# Mutating a minibinder against a halobacterial hydrolase

The starting design is a 66-residue minibinder that lays two helices across a helical face of its target, the Halobacteria protein annotated as "Hydrolase of X-linked nucleoside diphosphate N terminal".

Target sequence, possibly a single domain: MDRGLQRRREEAAGRGIAILELLDELRVIAQNGIEYSDGPQNAYDRQRYERVLELVTDYYGRALDAPPTAVRESLRGEVGHVSAKVGAVGAVFDDEGNVLTMERAESGQWALPGGYVDPNESAEEAVVREIREETGLDVEPVELVDVYSLAPGEEGNPHSIVNVVYRCRVRGGELRLSHEGTDLTHRDPKRLPAEAWHEQNRRYALDAAPSAGSDDPRR

Starting design: MTELEKRFVRVAEEVLVMQLELLRNGGDVDEAALNSLVDFVLKYADWFKPESVETAKVIRKLLEAR

This is the structural model for those sequences.
């Protein structure tokens, strides 16, 4: 293998990550420049900042597979540095190997319980909190299944999402609806059709299930 | 560097000049965002023109004086 080619690949990948950091810094400065350039004397500077923001949002739009207008609106709602959102998701199996699912009111699609990690908690703490809030169950994470990325623009979010998926064991609590008639039921992930699942939740459930020759299927 | 990457570097150099002009004229800047851009430019100095790196250093000094 050509060592020079391998080194150039590594340098290009590192440069790509650094360019994304640069674009984020330019975005914040351009947004602030537009906001502060509302006088007639500032029209030239405003036009320059608007061009910077256009270049950044066009780049993010290609990376997020989303229209630039949607990207601009999403970014206007954020202040400071932006990063991938982190979610924590829990797979809870019953004695029959079915996984606990929640029906989403907006779409009728099914998901594993979970949510975004708050700034002052670990992903393990988040999945325990979210499952208790959403289902009433007290759980213990017993295995990290894997870490999954959702591409930018999937499900309307302009940023990438990183979901940390745990298999969890029930330690207590009572299963109950959290509010507004959200349905909670255990489902066979092999039988529920792929289009019924929200985002990649089918993959999470299937990957969390024990493989042949392993311990208890509920693990 | 790709042509796209070079373009973003040149845009960052333009932004440095605009921000320096604002600072010298007593204009409003987002100091945290501008410091972050300066940090980037100094960390990746090889990518930028020498005069742009010097501009970043001047900006740093002006922000410290405020």
């Amino acid at each position: 293998m050509d060592r020079g080619l391998q080194r150039r690949r590594e340098e290009a990948a590192g440069r790509g990550i650094a360019i994304l950091e640069l674009l984020d810094e330019l975005r914040v400065i351009a947004q602030n420049g537009i906001e502060y350039s509302d006088g007639p004397q500032n029209a030239y500077d405003r036009q320059r900042y608007e061009r910077v923001l256009e270049l950044v949002t066009d780049y993010y739009g290609r990376a997020l597979d989303a229209p630039p207008t949607a990207v601009r609106e999403s970014l206007r709602g954020e202040v400071g540095h932006v990063s991938a959102k982190v979610g924590a998701v829990g797979a809870v199996f019953d004695d029959e190997g079915n996984v606990l699912t929640m029906e989403r009111a907006e779409s009728g699609q099914w998901a594993l319980p979970g949510g975004y990690v708050d700034p002052n908690e670990s992903a393990e703490e988040a999945v325990v909190r979210e499952i208790r809030e959403e289902t009433g169950l007290d759980v213990e994470p017993v295995e990290l299944v894997d870490v999954y990325s959702l591409a930018p623009g999937e499900e309307g979010n302009p940023h990438s999402i990183v979901n940390v998926v745990y298999r969890c064991r029930v330690r207590g609590g009572e299963l109950r609806l959290s509010h507004e008639g959200t349905d909670l039921t255990h489902r066979d992930p092999k039988r529920l059709p792929a289009e019924a699942w929200h985002e990649q939740n089918r993959r999470y459930a299937l990957d969390a299930a024990p493989s042949a020759g392993s311990d208890d299927p509920r693990r | 560097m790709t042509e796209l990457e070079k373009r973003f570097v040149r845009v960052a150099e333009e932004v440095l000049v605009m921000q320096l002009e604002l600072l010298r004229n007593g204009g409003d800047v987002d100091e945290a965002a501008l410091n972050s851009l300066v940090d980037f430019v100094l960390k990746y100095a090889d990518w930028f023109k020498p005069e742009s790196v010097e501009t970043a250093k001047v900006i740093r000094k002006l922000l410290e004086a405020r």

The binder's first helix sets Leu4, Phe8, Ala12 and Val15 against a hydrophobic strip that includes target Ile19, Leu22, Leu26, Ile29 and Tyr59. Its second helix adds Leu37 and Phe40, while loops reach both ends of the site.

All structures and outcomes here are computed rather than measured, with each effect resting on how a structure prediction rates the interface. Each candidate mutates the baseline, the best binder design so far.

## 1. D28Y

Q: Weaker or stronger in prediction: the binder with D28Y?

A: Much stronger, and it becomes the baseline. In the loop between the helices, Asp28 meets only target Tyr36. Tyr28 also lies against target Asn32 and Gly33 and makes a backbone hydrogen bond to target Tyr49. The broad ring probably covers surface that aspartate cannot.

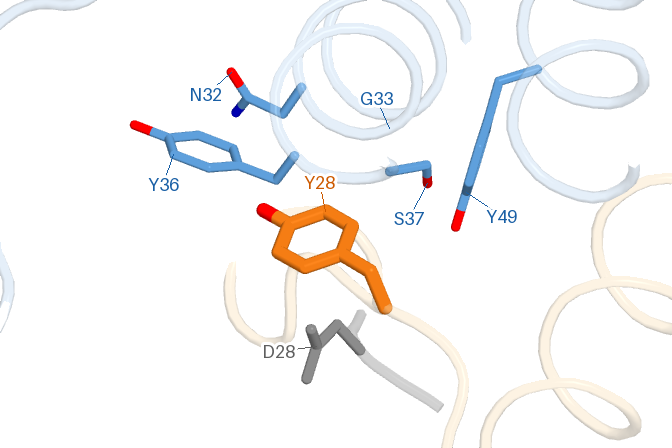
D28Y, with the old side chain gray, the new one orange, and target residues including Asn32, Tyr36 and Tyr49 blue. Only one of the repeated predictions is pictured each time, with dashes for its possible hydrogen bonds; the text counts only contacts that most of the models share.

## 2. R7E/Y28E

Q: Can the R7E/Y28E variant out-bind the baseline in the model?

A: No, it falls far short. Glu7 removes a positive charge near target Arg62, but Glu28 merely grazes target Tyr36, giving up the ring's packing and the backbone hydrogen bond. That loss is the likelier cause.

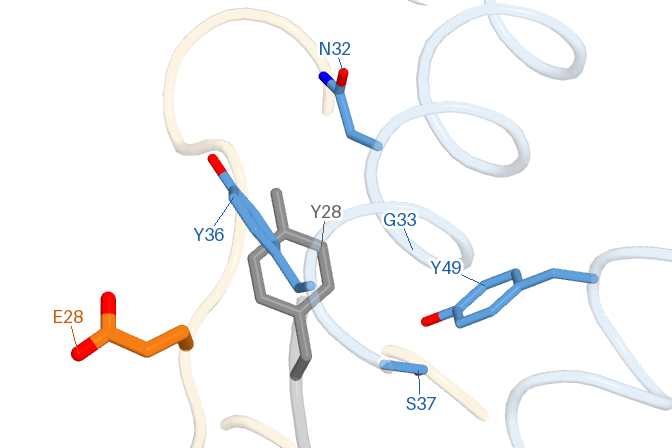
Y28E beside target Asn32, Tyr36 and Tyr49.

## 3. L4K/A12L

Q: Is the L4K/A12L variant predicted to be a stronger binder?

A: No, far weaker. In the baseline, Leu4 rests on target Tyr59 and Arg62, and Ala12 on target Leu22 and Leu26. The variant cannot be placed reliably, so its contacts are unknown. Lysine may repel the arginine, or leucine may overfill alanine's space.

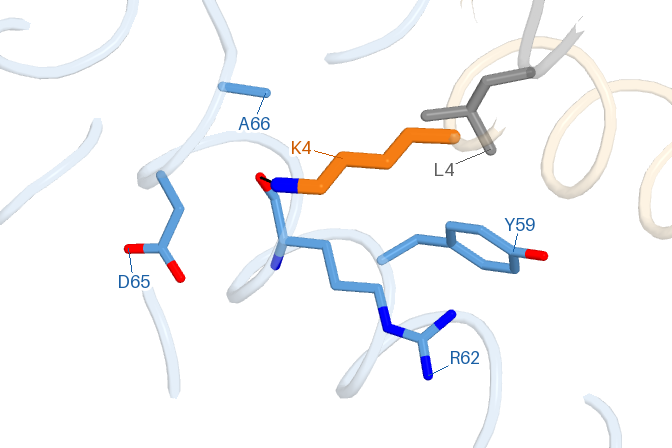
L4K beside target Tyr59 and Arg62.

## 4. L22H/F40I

Q: Weaker or stronger, as modelled: the binder with L22H/F40I?

A: Weaker. Binder His22 hydrogen-bonds to target Asp45, where leucine only packs. Ile40 keeps target Leu22 but trades target Ala18 for Glu21, and binder Tyr28 loses its backbone hydrogen bond. Either mutation could be responsible.

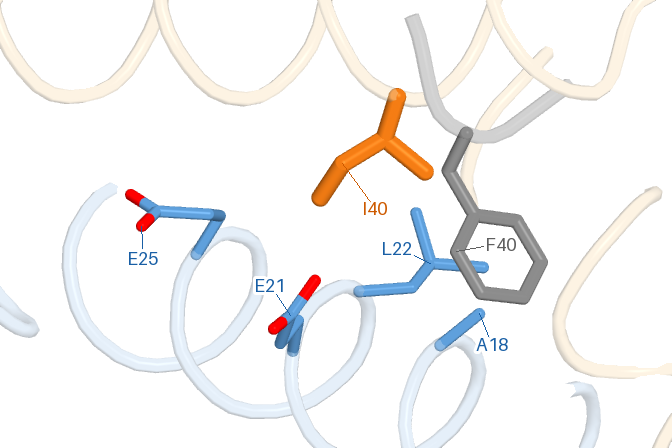
F40I among target Ala18, Glu21 and Leu22.

## 5. R7E/Y28D

Q: Can the R7E/Y28D variant be expected to out-bind the baseline?

A: No, it falls far short. Glu7 leans on target Tyr59, but Asp28 only brushes target Tyr36 and Tyr49. Because this undoes candidate 1, the missing ring probably explains the drop.

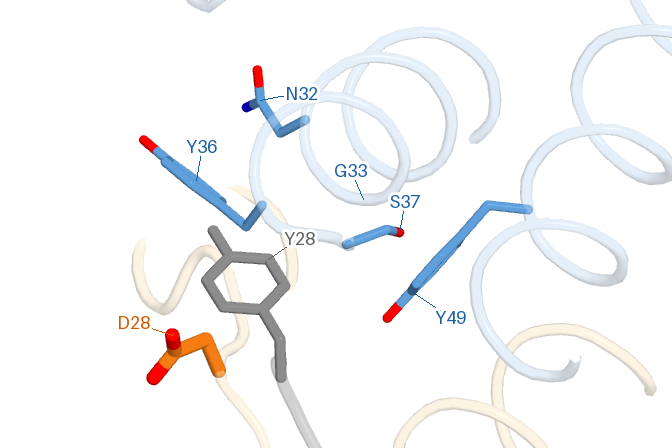
Y28D near target Asn32, Tyr36 and Tyr49.

## 6. E5D/W47R

Q: Is the E5D/W47R variant a stronger binder in prediction?

A: No, much weaker. The shorter Asp5 loses glutamate's salt bridge to target Arg15. The loop's Trp47 covers target Arg15, Ala18 and Ile19, whereas Arg47 finds no lasting contact, perhaps repelled by the target arginine. Both losses plausibly matter.

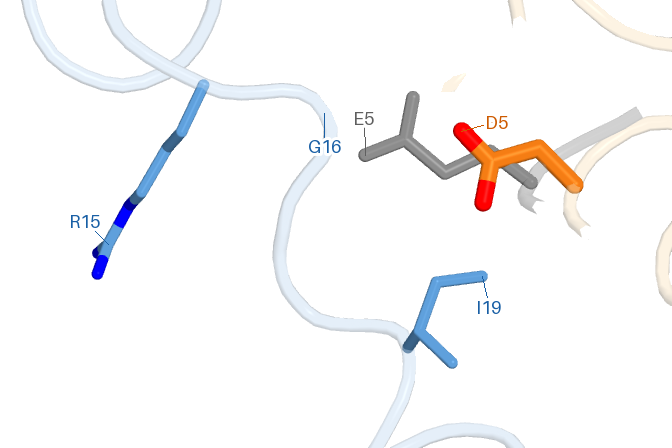
E5D beside target Arg15 and Ile19.

## 7. S36N/L37Y

Q: Weaker or stronger, as computed: the binder with S36N/L37Y?

A: Neither, so the baseline stays. Asn36, like serine, hardly reaches target Glu25. Tyr37 keeps leucine's contacts with target Leu26 and Ile29 and adds target Leu22. The site seems to accommodate a ring without evident benefit.

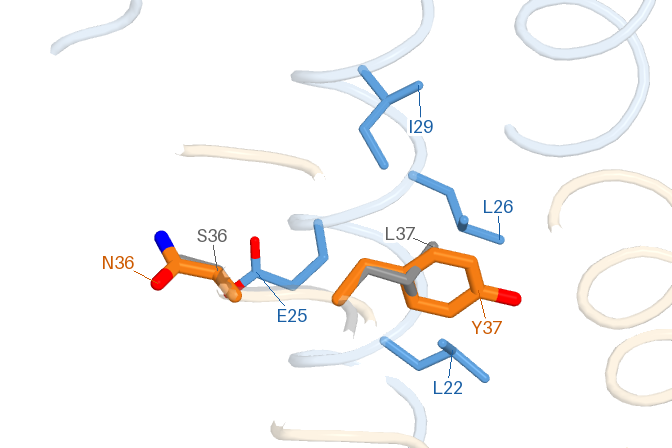
L37Y and S36N facing target Leu22, Glu25, Leu26 and Ile29.

## 8. E5L/F40I

Q: Can the E5L/F40I variant out-bind the baseline in prediction?

A: No, it falls short. Leu5 touches target Ile19 but cannot form the salt bridge to target Arg15. Ile40 again leaves target Ala18, putting a hydrophobic group against target Glu21 and Glu25. The two effects cannot be separated.

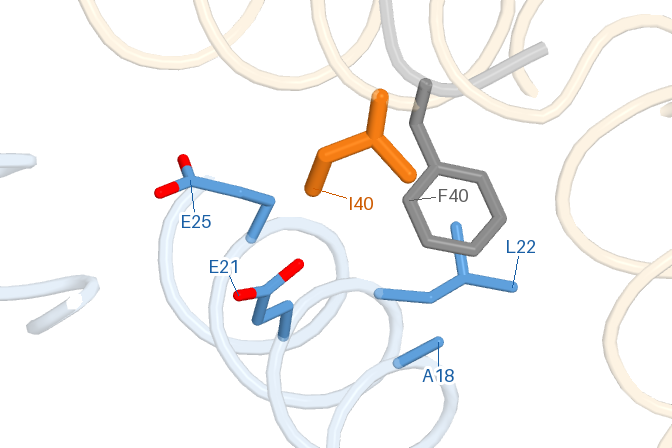
F40I near target Ala18, Glu21, Leu22 and Glu25.

## 9. V9L/S36R

Q: Is the V9L/S36R variant a stronger binder in the model?

A: Yes, stronger, and both mutations carry forward. From the second helix, the long, positive Arg36 forms a salt bridge with target Glu25, which serine scarcely reaches. Leu9 skims target Ile19 and Leu22, where valine has no stable contact. The bridge may matter more, though neither mutation is tested alone.

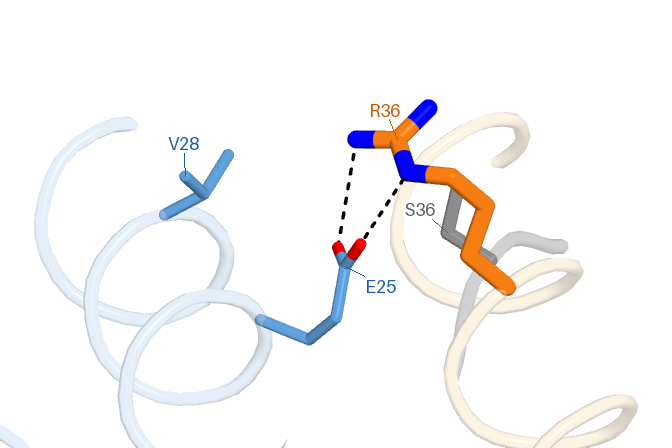
S36R beside target Glu25 and Val28.

## 10. Q19G

Q: Weaker or stronger in prediction: the binder with Q19G?

A: Neither, and the binder keeps Gln19. Glycine gives up the hydrogen bond to target Tyr49, suggesting that this bond adds little. Polar groups that can bond to water instead often gain little by pairing.

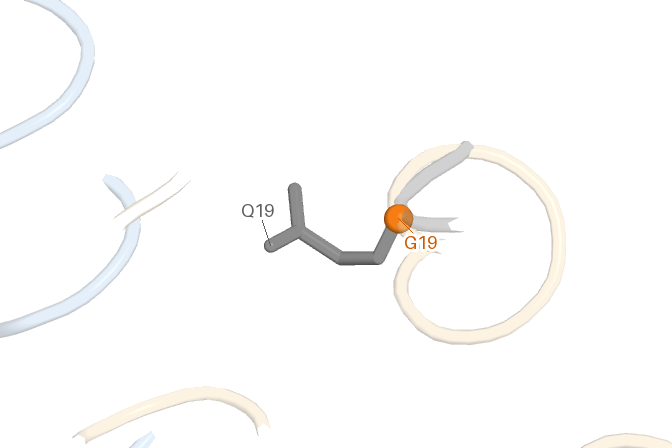
Q19G, with no target residue close enough to draw.

## 11. E5Y/R36H

Q: Can the E5Y/R36H variant out-bind the baseline, as modelled?

A: No, it falls short. Tyr5 lies against target Arg15 and Ile19, and His36 hydrogen-bonds to target Glu25, but both positions lose their salt bridges. Extra packing along the first helix apparently fails to compensate.

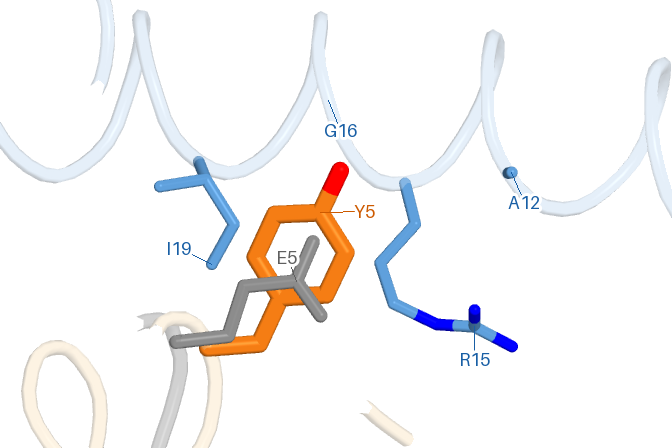
E5Y beside target Arg15 and Ile19.

## 12. R7M/F8T

Q: Is the R7M/F8T variant computed to be a stronger binder?

A: Yes, stronger, and it becomes the baseline. Arg7 holds a positive charge near target Arg62, whereas neutral Met7 nestles against that residue and target Tyr59. Thr8 keeps phenylalanine's contact with target Leu23 and exchanges target Tyr59 for Ile19 and Leu22. Binder Leu4 and Val11 gain contacts too. Reduced repulsion and a closer fit may both contribute.

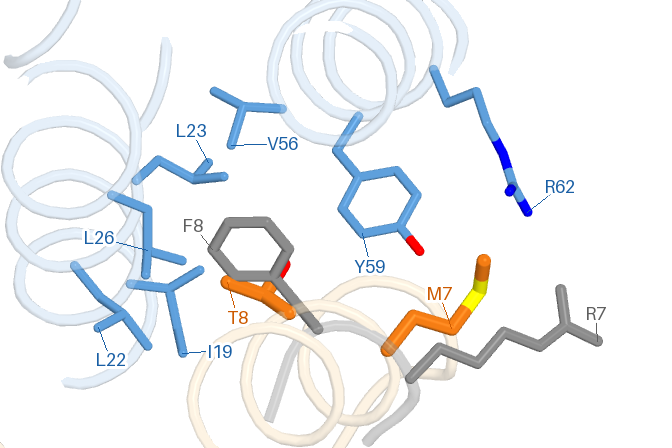
F8T and R7M among target Ile19, Leu22, Leu23, Tyr59 and Arg62.

## 13. V15A/L34I

Q: Weaker or stronger in the model: the binder with V15A/L34I?

A: Weaker. Val15 sits among target Leu26, Ile29 and Val52, while alanine only just reaches the first. Binder position 34 grazes target Ile29 either way, so lost hydrophobic packing at position 15 is the likelier cause.

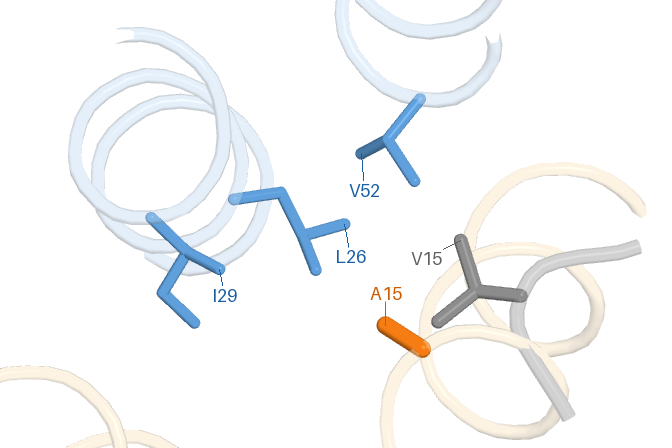
V15A facing target Leu26, Ile29 and Val52.

## 14. T8Q/M18E

Q: Can the T8Q/M18E variant be expected to out-bind the baseline?

A: No, it falls short. Gln8 swaps target Leu22 for Tyr59, bringing a polar amide onto the hydrophobic strip. Glu18 loses methionine's contact with target Tyr49 and touches target Arg48 without forming a salt bridge. Either change could be costly.

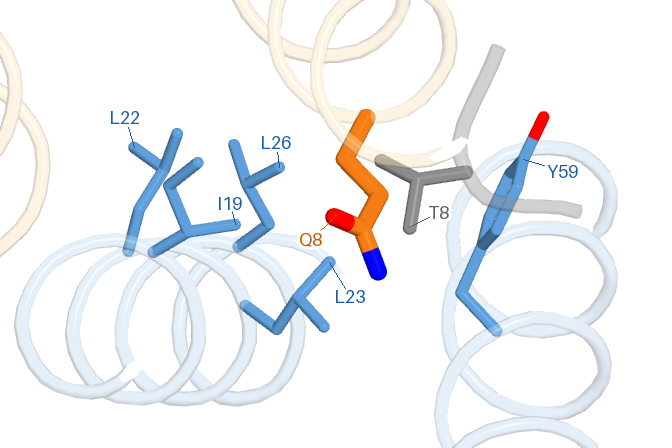
T8Q among target Ile19, Leu22, Leu23 and Tyr59.

## 15. T8Q/W47Y

Q: Is the T8Q/W47Y variant predicted to be a stronger binder?

A: No, weaker. Gln8 makes the same swap, and binder Leu4 again loses target Ala63. Tyr47 meets target Ile17 instead of Arg15 and Ala18, while binder Met1 and Glu5 stop packing against that arginine. This end of the interface appears to loosen, though neither mutation is isolated.

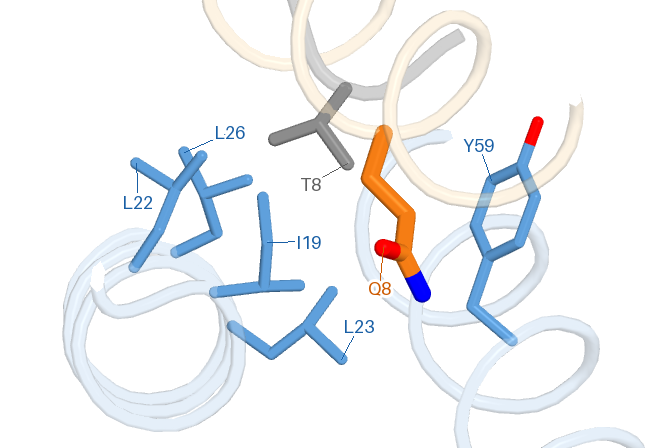
T8Q near target Ile19, Leu23 and Tyr59.

## What this target wants

The best design is candidate 12, carrying R7M/F8T/V9L/D28Y/S36R. Its interface is confidently modelled, and it is predicted to bind far more strongly than the start.

Final design: MTELEKMTLRVAEEVLVMQLELLRNGGYVDEAALNRLVDFVLKYADWFKPESVETAKVIRKLLEAR

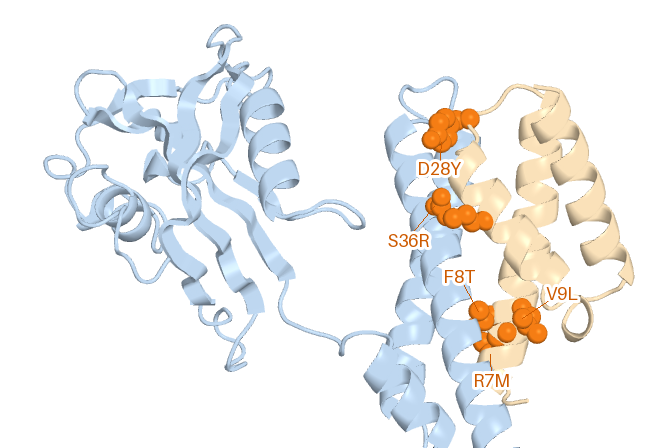
The final complex, with the target pale blue, the binder pale orange, and side chains that differ from the start as orange spheres.

The predictions most clearly favor tyrosine at binder position 28, against target Asn32, Gly33 and Tyr36. The other preferences are inferred from paired mutations. Long, charged side chains suit positions 5 and 36: glutamate for target Arg15 and arginine for target Glu25. Along the hydrophobic strip, the predictions favor binder Leu4, neutral Met7, compact Thr8 and Ala12, and space-filling Val15 and Met18, with the large rings of Phe40 and Trp47 over target Ala18.

They disfavor acidic residues at binder position 28, breaking the salt bridges at 5 and 36, shrinking Val15, glutamine at 8, and the L4K/A12L pair.